# Fitting a helical minibinder to a VOC family protein

Our target is a VOC family protein from Actinomycetes, or possibly one domain of it: MAAGFLGVAHVGIVVDDLEEAVAATTPVAGGWSDILEWDTVVRFPDGSREERPVRFVTAASGPAHVKMIESAEGSVWAPTGGVQQLHHLTYWVPDIEEATAGLLATGRYRVEADGLEPDDSVRFRYLLNDLGLRIELGLLANKPGFDSWAAGGEHA

And here is our starting binder, 68 residues long: LSDLREPVTAEEPRETKAGLAASPVFVSIVFAAARYLGENPTATPDDALRIQMHILRDLIDEDRAENA

Modelled complex:
Amino acid sequence: MAAGFLGVAHVGIVVDDLEEAVAATTPVAGGWSDILEWDTVVRFPDGSREERPVRFVTAASGPAHVKMIESAEGSVWAPTGGVQQLHHLTYWVPDIEEATAGLLATGRYRVEADGLEPDDSVRFRYLLNDLGLRIELGLLANKPGFDSWAAGGEHA
Amino acid sequence: LSDLREPVTAEEPRETKAGLAASPVFVSIVFAAARYLGENPTATPDDALRIQMHILRDLIDEDRAENA
Repeated sequence: MAAGFLGVAHVGIVVDDLEEAVAATTPVAGGWSDILEWDTVVRFPDGSREERPVRFVTAASGPAHVKMIESAEGSVWAPTGGVQQLHHLTYWVPDIEEATAGLLATGRYRVEADGLEPDDSVRFRYLLNDLGLRIELGLLANKPGFDSWAAGGEHA
Repeated sequence: LSDLREPVTAEEPRETKAGLAASPVFVSIVFAAARYLGENPTATPDDALRIQMHILRDLIDEDRAENA
């Protein structure tokens, strides 16, 4: 097992209409969380910023949870061109900068964007590999809150 | 009057990939990939990304063959 990387925590996909996707796929998923809307500041490598709401749901089933995220053109949640709805794999990491350094050291990744907390600390980071596939690094300290929400609680 | 706010909306939306965006079949395939990845930790994130692509491609190809 690679240092600092536990097993995949989430598989994320993007969908165009979240309410429609929830309705269409509830029988398959066994149930989705309530829609969480998160006001997010996205920071890019050139220092530019974009503030936008992000809307998503997660399935309660694990050990890796499926997330559906409402797509937004012109953002990091734009529909992808590959396996078109596939967006990312998530890892919880104790230290986002250390995990980033590990990925960059392979020579196969670049930083795409950061999701910021209101105090400008990094809550999550997206990296793209040389094939355009995306890794999300989530701060491990936030895992208990996410898991509680995925199990049917409200995300605090 | 002429400045009355007529709906300038996606009332005539561009065609979406509804089969890819919200398809129960695709989502079932994503759940299968998530289960495999969660039960079979990989040595690196790069390996996990490659494994996911193989799983999705194989299951999508199986679905297409059933519809041939």

The site is largely hydrophobic. The binder's second helix lies against target Val11, Ile13 and Val66, while its third covers target Leu86, Leu89 and Leu133 and reaches a polar edge at Arg108 and Tyr109.

Keep in mind that every structure and outcome here is computed, and nothing is measured. Each substitution is made in the binder, on the best design so far.

## 1. Val27 to Phe

We begin with Val27 to Phe, and the modelled interaction gets weaker. This second-helix valine rests on target Thr25, and the ring also reaches Ile13 and Met68. But the binder shifts, so perhaps making room costs more than the added packing returns. We keep valine.

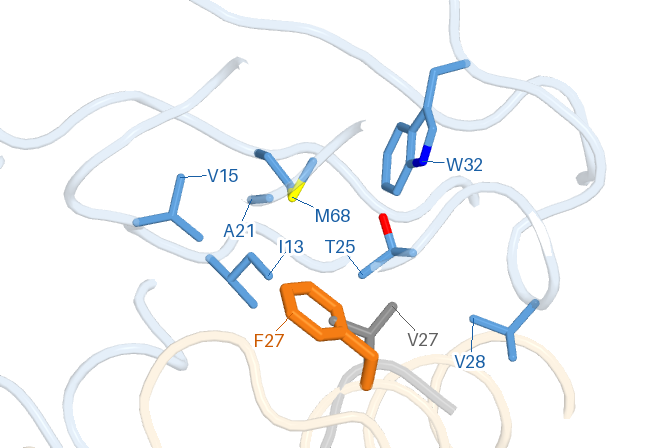
Val27 to Phe, with the old side chain gray, the new one orange, and target residues including Ile13, Thr25 and Met68 blue. The close-ups each come from a single predicted structure, whose polar contacts are dashed; a bond that most other predictions lack is treated as absent in the text.

## 2. Gly38 to Ile

Gly38 to Ile gives a poorer predicted binder. The glycine, further along the second helix, only grazes target Val8, Pro63 and Ala64, whereas isoleucine settles against Val8 and Ala64. Those contacts don't explain the loss, and glycine stays.

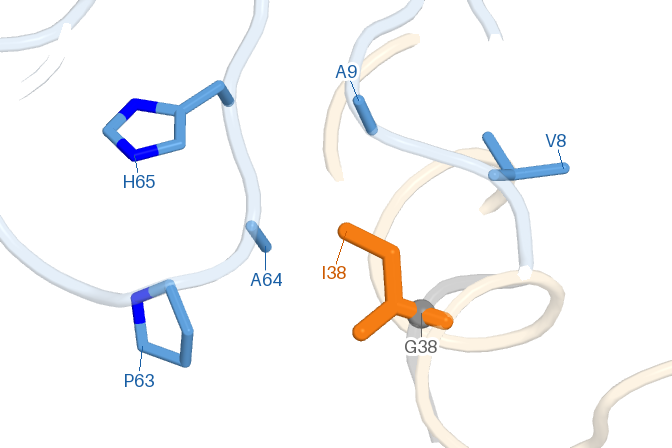
Gly38 to Ile beside target Val8, Pro63 and Ala64.

## 3. Leu20 to Ser, Val27 to Ala, Asp46 to Glu

With Leu20 to Ser, Val27 to Ala and Asp46 to Glu together, computed binding goes down sharply. Serine keeps leucine's contact with target Gln85 and adds a hydrogen bond to the Thr80 backbone. Alanine still meets target Thr25.

Now consider the third helix. Binder Asp46 forms a salt bridge with target Arg108 and hydrogen bonds to Tyr109. Glutamate, equally charged but one carbon longer, hardly engages either. That is a plausible cause, though we can't separate the substitutions, and none is kept.

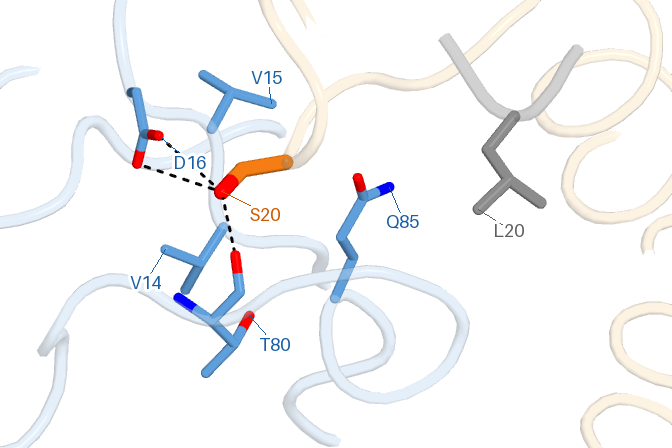
Leu20 to Ser near target Thr80 and Gln85, with the old binder laid onto the new pose.

## 4. Leu37 to Thr

Leu37 to Thr is predicted to be severely damaging. From the second helix, leucine spans target Val8 and Leu89. The shorter, more polar threonine reaches only Val8, and the binder repositions. Leucine's hydrophobic bulk probably helps seat the helix, and it stays.

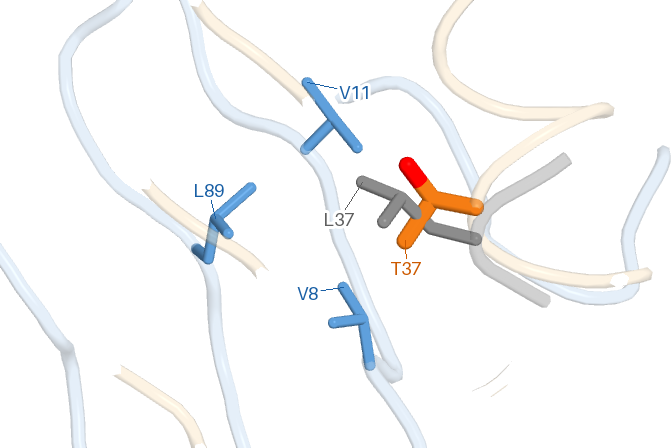
Leu37 to Thr with target Val8, Val11 and Leu89.

## 5. Lys17 to Arg, Val27 to Leu, Phe31 to Ala

Combine Lys17 to Arg, Val27 to Leu and Phe31 to Ala, and we get a far poorer predicted binder, which we discard. No reliable bound arrangement emerges, so we have only the old contacts. Binder Lys17 has no steady partner, Val27 touches target Thr25, and Phe31 nestles among target Ala29, Trp32, Ala59 and Val66. Alanine could leave a gap there, but its share of the loss is unknown.

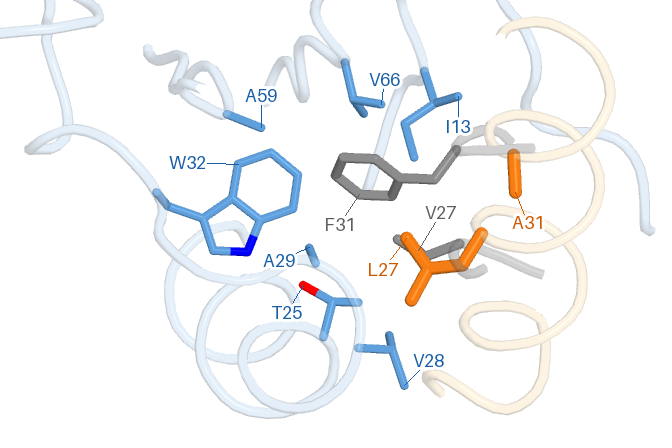
Val27 to Leu and Phe31 to Ala near target Thr25, Trp32 and Val66.

## 6. Leu20 to Ser, Ala34 to Phe, Asp46 to Tyr

Leu20 to Ser, Ala34 to Phe and Asp46 to Tyr are predicted to diminish binding greatly. Again the binder can't be placed with confidence. Beforehand, its Leu20 touches target Gln85, and its small Ala34 fits against target Val11 and Ala64. A ring might crowd that spot, and tyrosine cannot supply aspartate's salt bridge. Either could matter, and nothing carries forward.

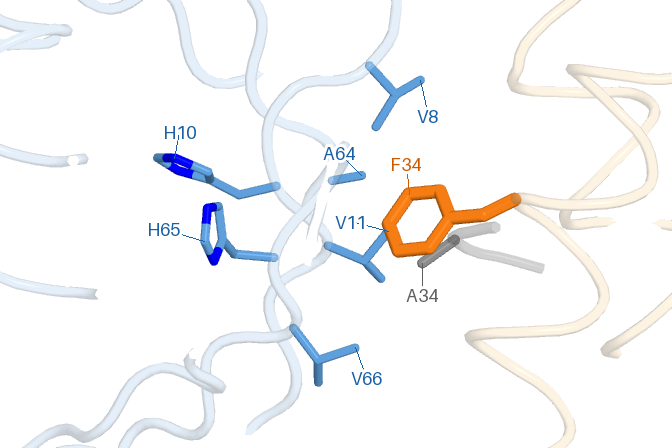
Ala34 to Phe among target Val11, Ala64 and Val66.

## 7. Ala21 to Arg

Ala21 to Arg is predicted to be tolerated, with no real gain. This first-helix position trades a backbone hydrogen bond to target Gln85 for a salt bridge with target Glu20. The exchange seems roughly even, so alanine remains.

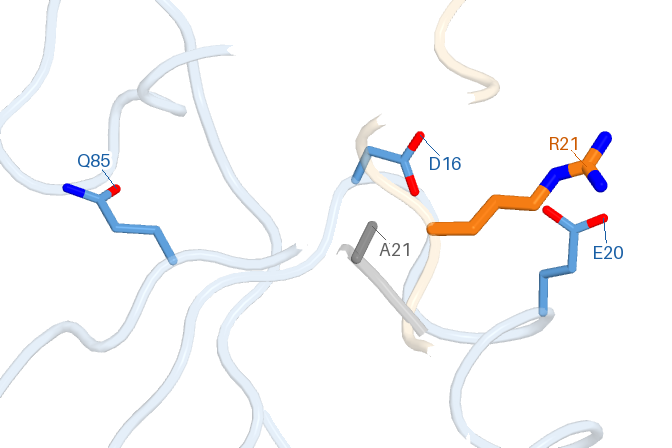
Ala21 to Arg with target Asp16, Glu20 and Gln85.

## 8. Leu20 to Lys

Next door, Leu20 to Lys leaves computed binding about level. Leucine leans on target Gln85, while lysine lies against target Asp16. The charges are complementary, but no salt bridge appears. One modest contact apparently replaces another, and we retain leucine.

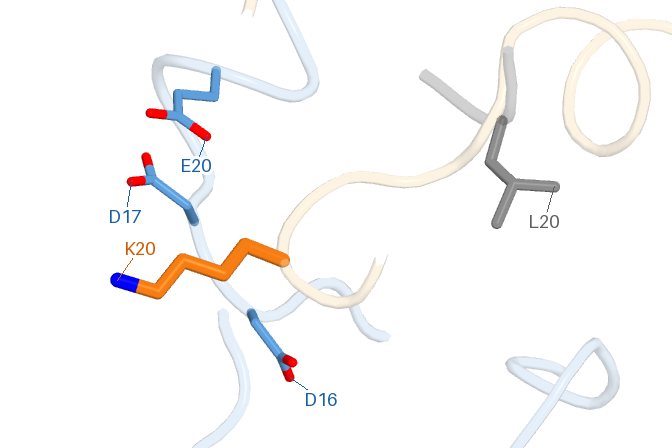
Leu20 to Lys near target Asp16, Asp17 and Glu20, with the old binder laid onto the new pose.

## 9. Leu20 to Phe, Phe31 to Val, Arg50 to Pro

After Leu20 to Phe, Phe31 to Val and Arg50 to Pro, the modelled interaction gets weaker. Position 20 lets go of target Gln85, and position 31 keeps only target Val66. Proline removes a positive charge near target Arg108, but it also tends to distort helices, and neighbouring binder Leu49 loses target Leu89 and Ile135. Lost packing may outweigh the electrostatic relief. We drop the set.

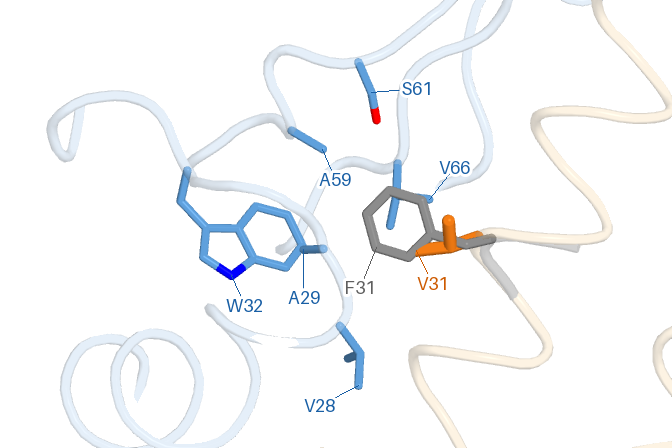
Phe31 to Val facing target Ala29, Trp32, Ala59 and Val66.

## 10. Thr16 to Ile

Thr16 to Ile is predicted to be advantageous, and this becomes the best design so far. Curiously, neither residue makes a steady target contact from this first-helix position. The binder shifts, bringing its Pro13 onto target Leu131 and Leu133 and its Phe26 onto target Gln84, while its Leu37 leaves target Val8. The benefit is presumably indirect, coming from how the helices sit.

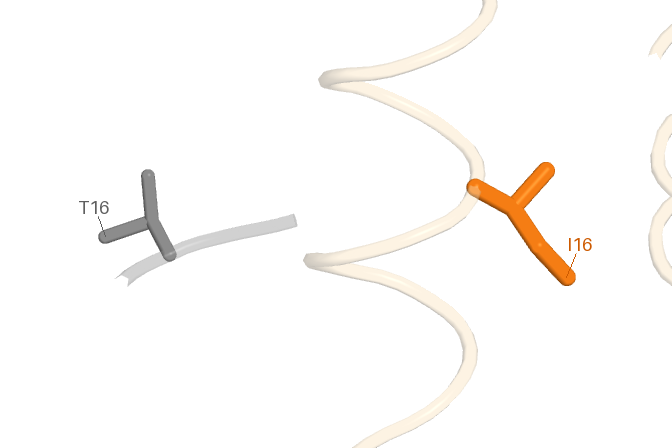
Thr16 to Ile, with the old binder laid onto the new pose and no target residue close enough to draw.

## 11. Thr44 to Ile

With Thr44 to Ile, computed binding is essentially unchanged. This loop threonine's backbone hydrogen bonds to target Tyr91, which isoleucine merely brushes. Binder Ala43 picks up target Phe5, perhaps compensating. Threonine stays.

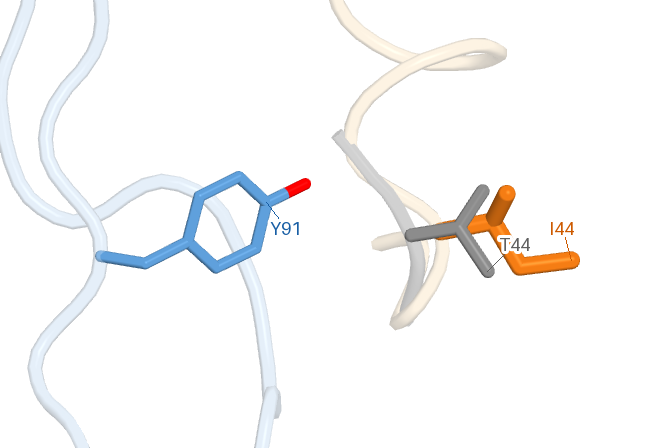
Thr44 to Ile beside target Tyr91.

## 12. Asp46 to Tyr

Asp46 to Tyr, now alone, makes a much poorer predicted binder, with no trustworthy placement on the target. Aspartate pairs with target Arg108 and hydrogen bonds to Tyr109, and a bulky neutral ring is an unlikely stand-in. Together with the glutamate in design 3, this suggests that both charge and length matter. We keep aspartate.

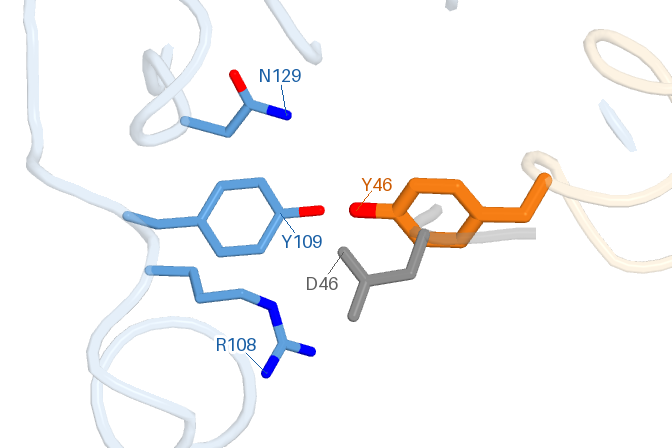
Asp46 to Tyr near target Arg108 and Tyr109, with the variant laid onto the earlier design's pose.

## 13. Val27 to Phe

Val27 to Phe is predicted to boost binding this time, and we carry it forward. Where valine meets only target Thr25, the ring also reaches Ile13, Val15, Met68 and Gln84, a mostly nonpolar patch suited to an aromatic group.

Why the reversal from design 1? The only sequence difference is binder Ile16, which probably seats the helices so that the ring fits. A substitution's value depends on its background.

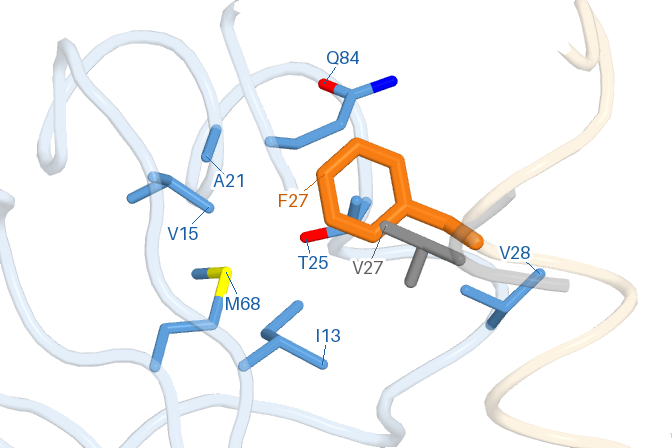
Val27 to Phe among target Ile13, Val15, Thr25, Met68 and Gln84.

## 14. Leu4 to Phe, Ala43 to Glu, Ala48 to Asp

Leu4 to Phe, Ala43 to Glu and Ala48 to Asp leave the modelled interaction about as strong as before. Loop position 4 has no steady partner either way, and position 43 loses a glancing touch on target Phe5. In the third helix, aspartate keeps alanine's contact with target Tyr91, hydrogen bonds to it and reaches Val8.

However, binder Thr42 and Thr44 lose their hydrogen bonds to that tyrosine, and binder Lys17 loses its bond to the target Gly132 backbone. Gains and losses may cancel, and the set isn't kept.

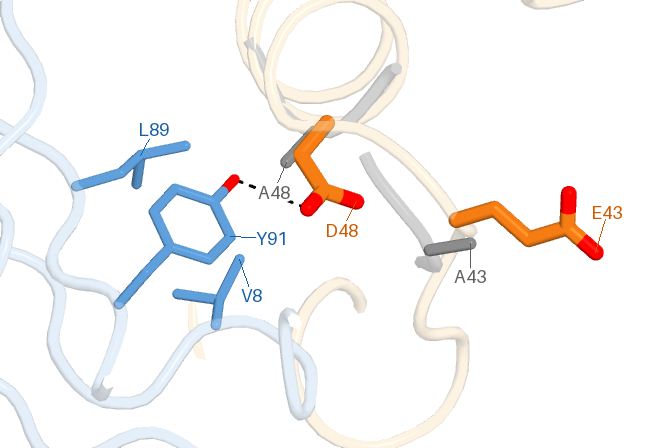
Ala48 to Asp and Ala43 to Glu with target Val8, Leu89 and Tyr91.

## 15. Pro13 to Val, Ala48 to Asp, Asp61 to Glu

With Pro13 to Val, Ala48 to Asp and Asp61 to Glu, computed binding goes up, and all three join the best design so far. Valine preserves proline's contacts with target Leu131 and Leu133, while binder Ala10 replaces binder Val8 against Leu131. Position 61 has no steady contact before or after.

Binder Asp48 again reaches target Val8 and takes over hydrogen bonding to Tyr91, but this time binder Lys17 keeps its bond. That may contribute, although no substitution can claim the credit alone.

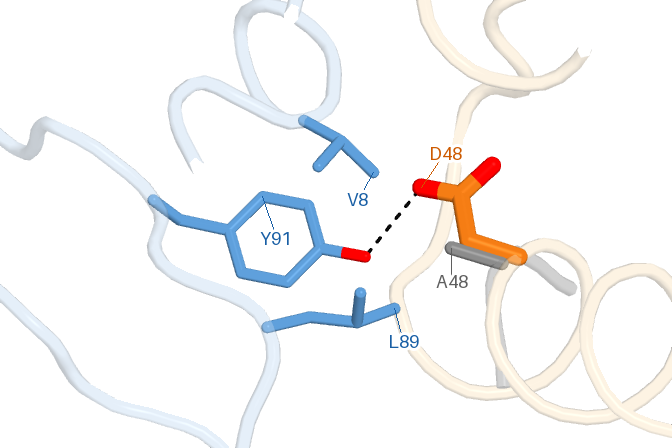
Ala48 to Asp with target Val8, Leu89 and Tyr91.

## 16. Gln52 to Glu

Gln52 to Glu is predicted to be roughly neutral. In the third helix, glutamine lies across target Leu86 and Leu89, while the similarly shaped but charged glutamate keeps only Leu89. Binder Leu37 regains target Val8, possibly balancing that loss. We stay with glutamine.

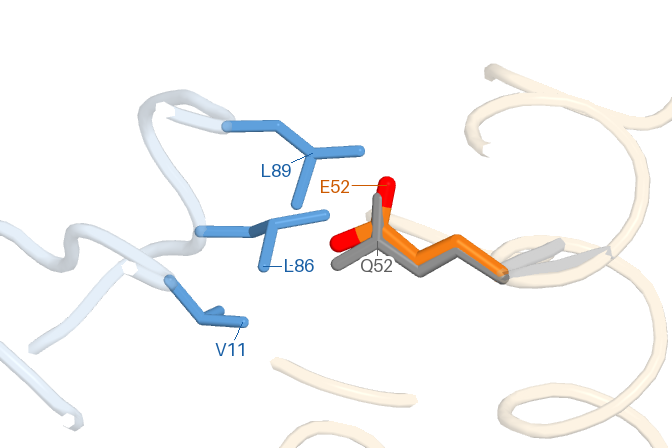
Gln52 to Glu near target Val11, Leu86 and Leu89.

## 17. Phe31 to Lys

Phe31 to Lys is predicted to be tolerated, though no better, so phenylalanine remains. The ring's packing against target Val28, Ala29, Trp32, Ala59 and Val66 gives way to a hydrogen bond with the Val28 backbone. Meanwhile binder Phe27 leaves target Ile13 and Val15 for Val28, Ala29 and Trp32. It seems to cover for the missing ring, an option that designs 5 and 9 lack.

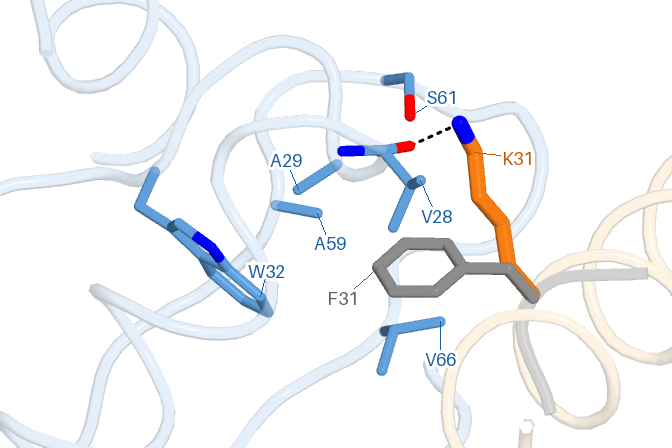
Phe31 to Lys beside target Val28, Ala29, Trp32 and Val66.

## 18. Ala21 to Leu, Val30 to Phe, Leu49 to Phe

Ala21 to Leu, Val30 to Phe and Leu49 to Phe are predicted to diminish binding, and aren't adopted. Position 21 goes from skimming target Gln84 to touching Gly82. Position 30 adds target Val11 and Leu86 to Ile13 and Val66. But position 49 keeps only target Leu133, losing Leu89 and Ile135, and binder Asp48 and Gln52 also lose packing. The combined bulk may unseat the third helix.

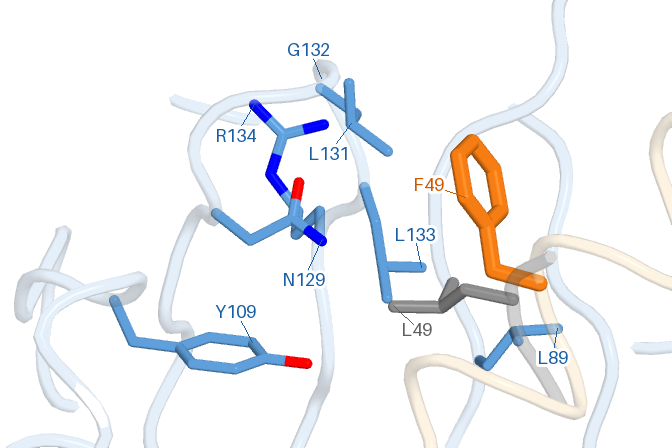
Leu49 to Phe near target Leu89, Tyr109 and Leu133.

## What this target wants

The best overall is design 15, a far better predicted binder than the start. It carries Pro13 to Val, Thr16 to Ile, Val27 to Phe, Ala48 to Asp and Asp61 to Glu, and its interface is modelled with confidence.

Here is its sequence: LSDLREPVTAEEVREIKAGLAASPVFFSIVFAAARYLGENPTATPDDDLRIQMHILRDLIEEDRAENA

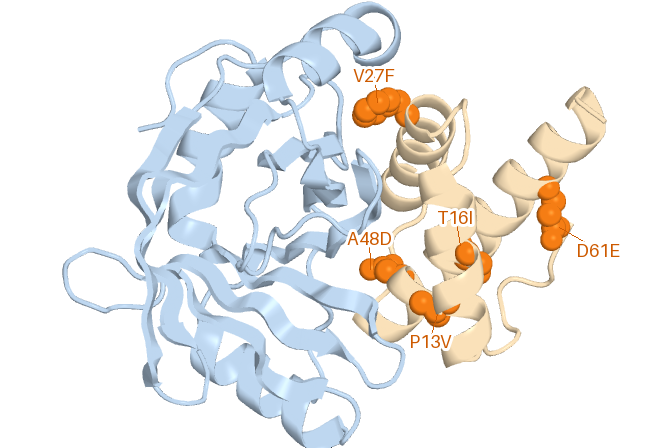
The whole final complex, with the target pale blue, the binder pale orange and side chains that differ from the start as orange spheres.

So what do the predictions favor? On the second helix, they favor a hydrophobic face: Phe26, Phe27 and Val30 around target Ile13, Phe31 by target Trp32, a small Ala34, and leucine at 37. The ring at 27 helps only once Ile16 is present, and the ring at 31 can give way to lysine in the final background.

On the third helix, they favor Pro45 and Leu49 against the target's nonpolar surface, with short, acidic Asp46 at target Arg108 and Tyr109. Binder Asp48 bonds to target Tyr91, and the first helix adds Ala10 and Val13 at target Leu131 and Lys17 at the Gly132 backbone, though their separate contributions are unknown.

The predictions argue against replacing Asp46, or putting threonine at 37 or isoleucine at 38. More tentatively, since the evidence comes from combined substitutions, avoid proline at 50 and aromatic rings at 30, 34 and 49.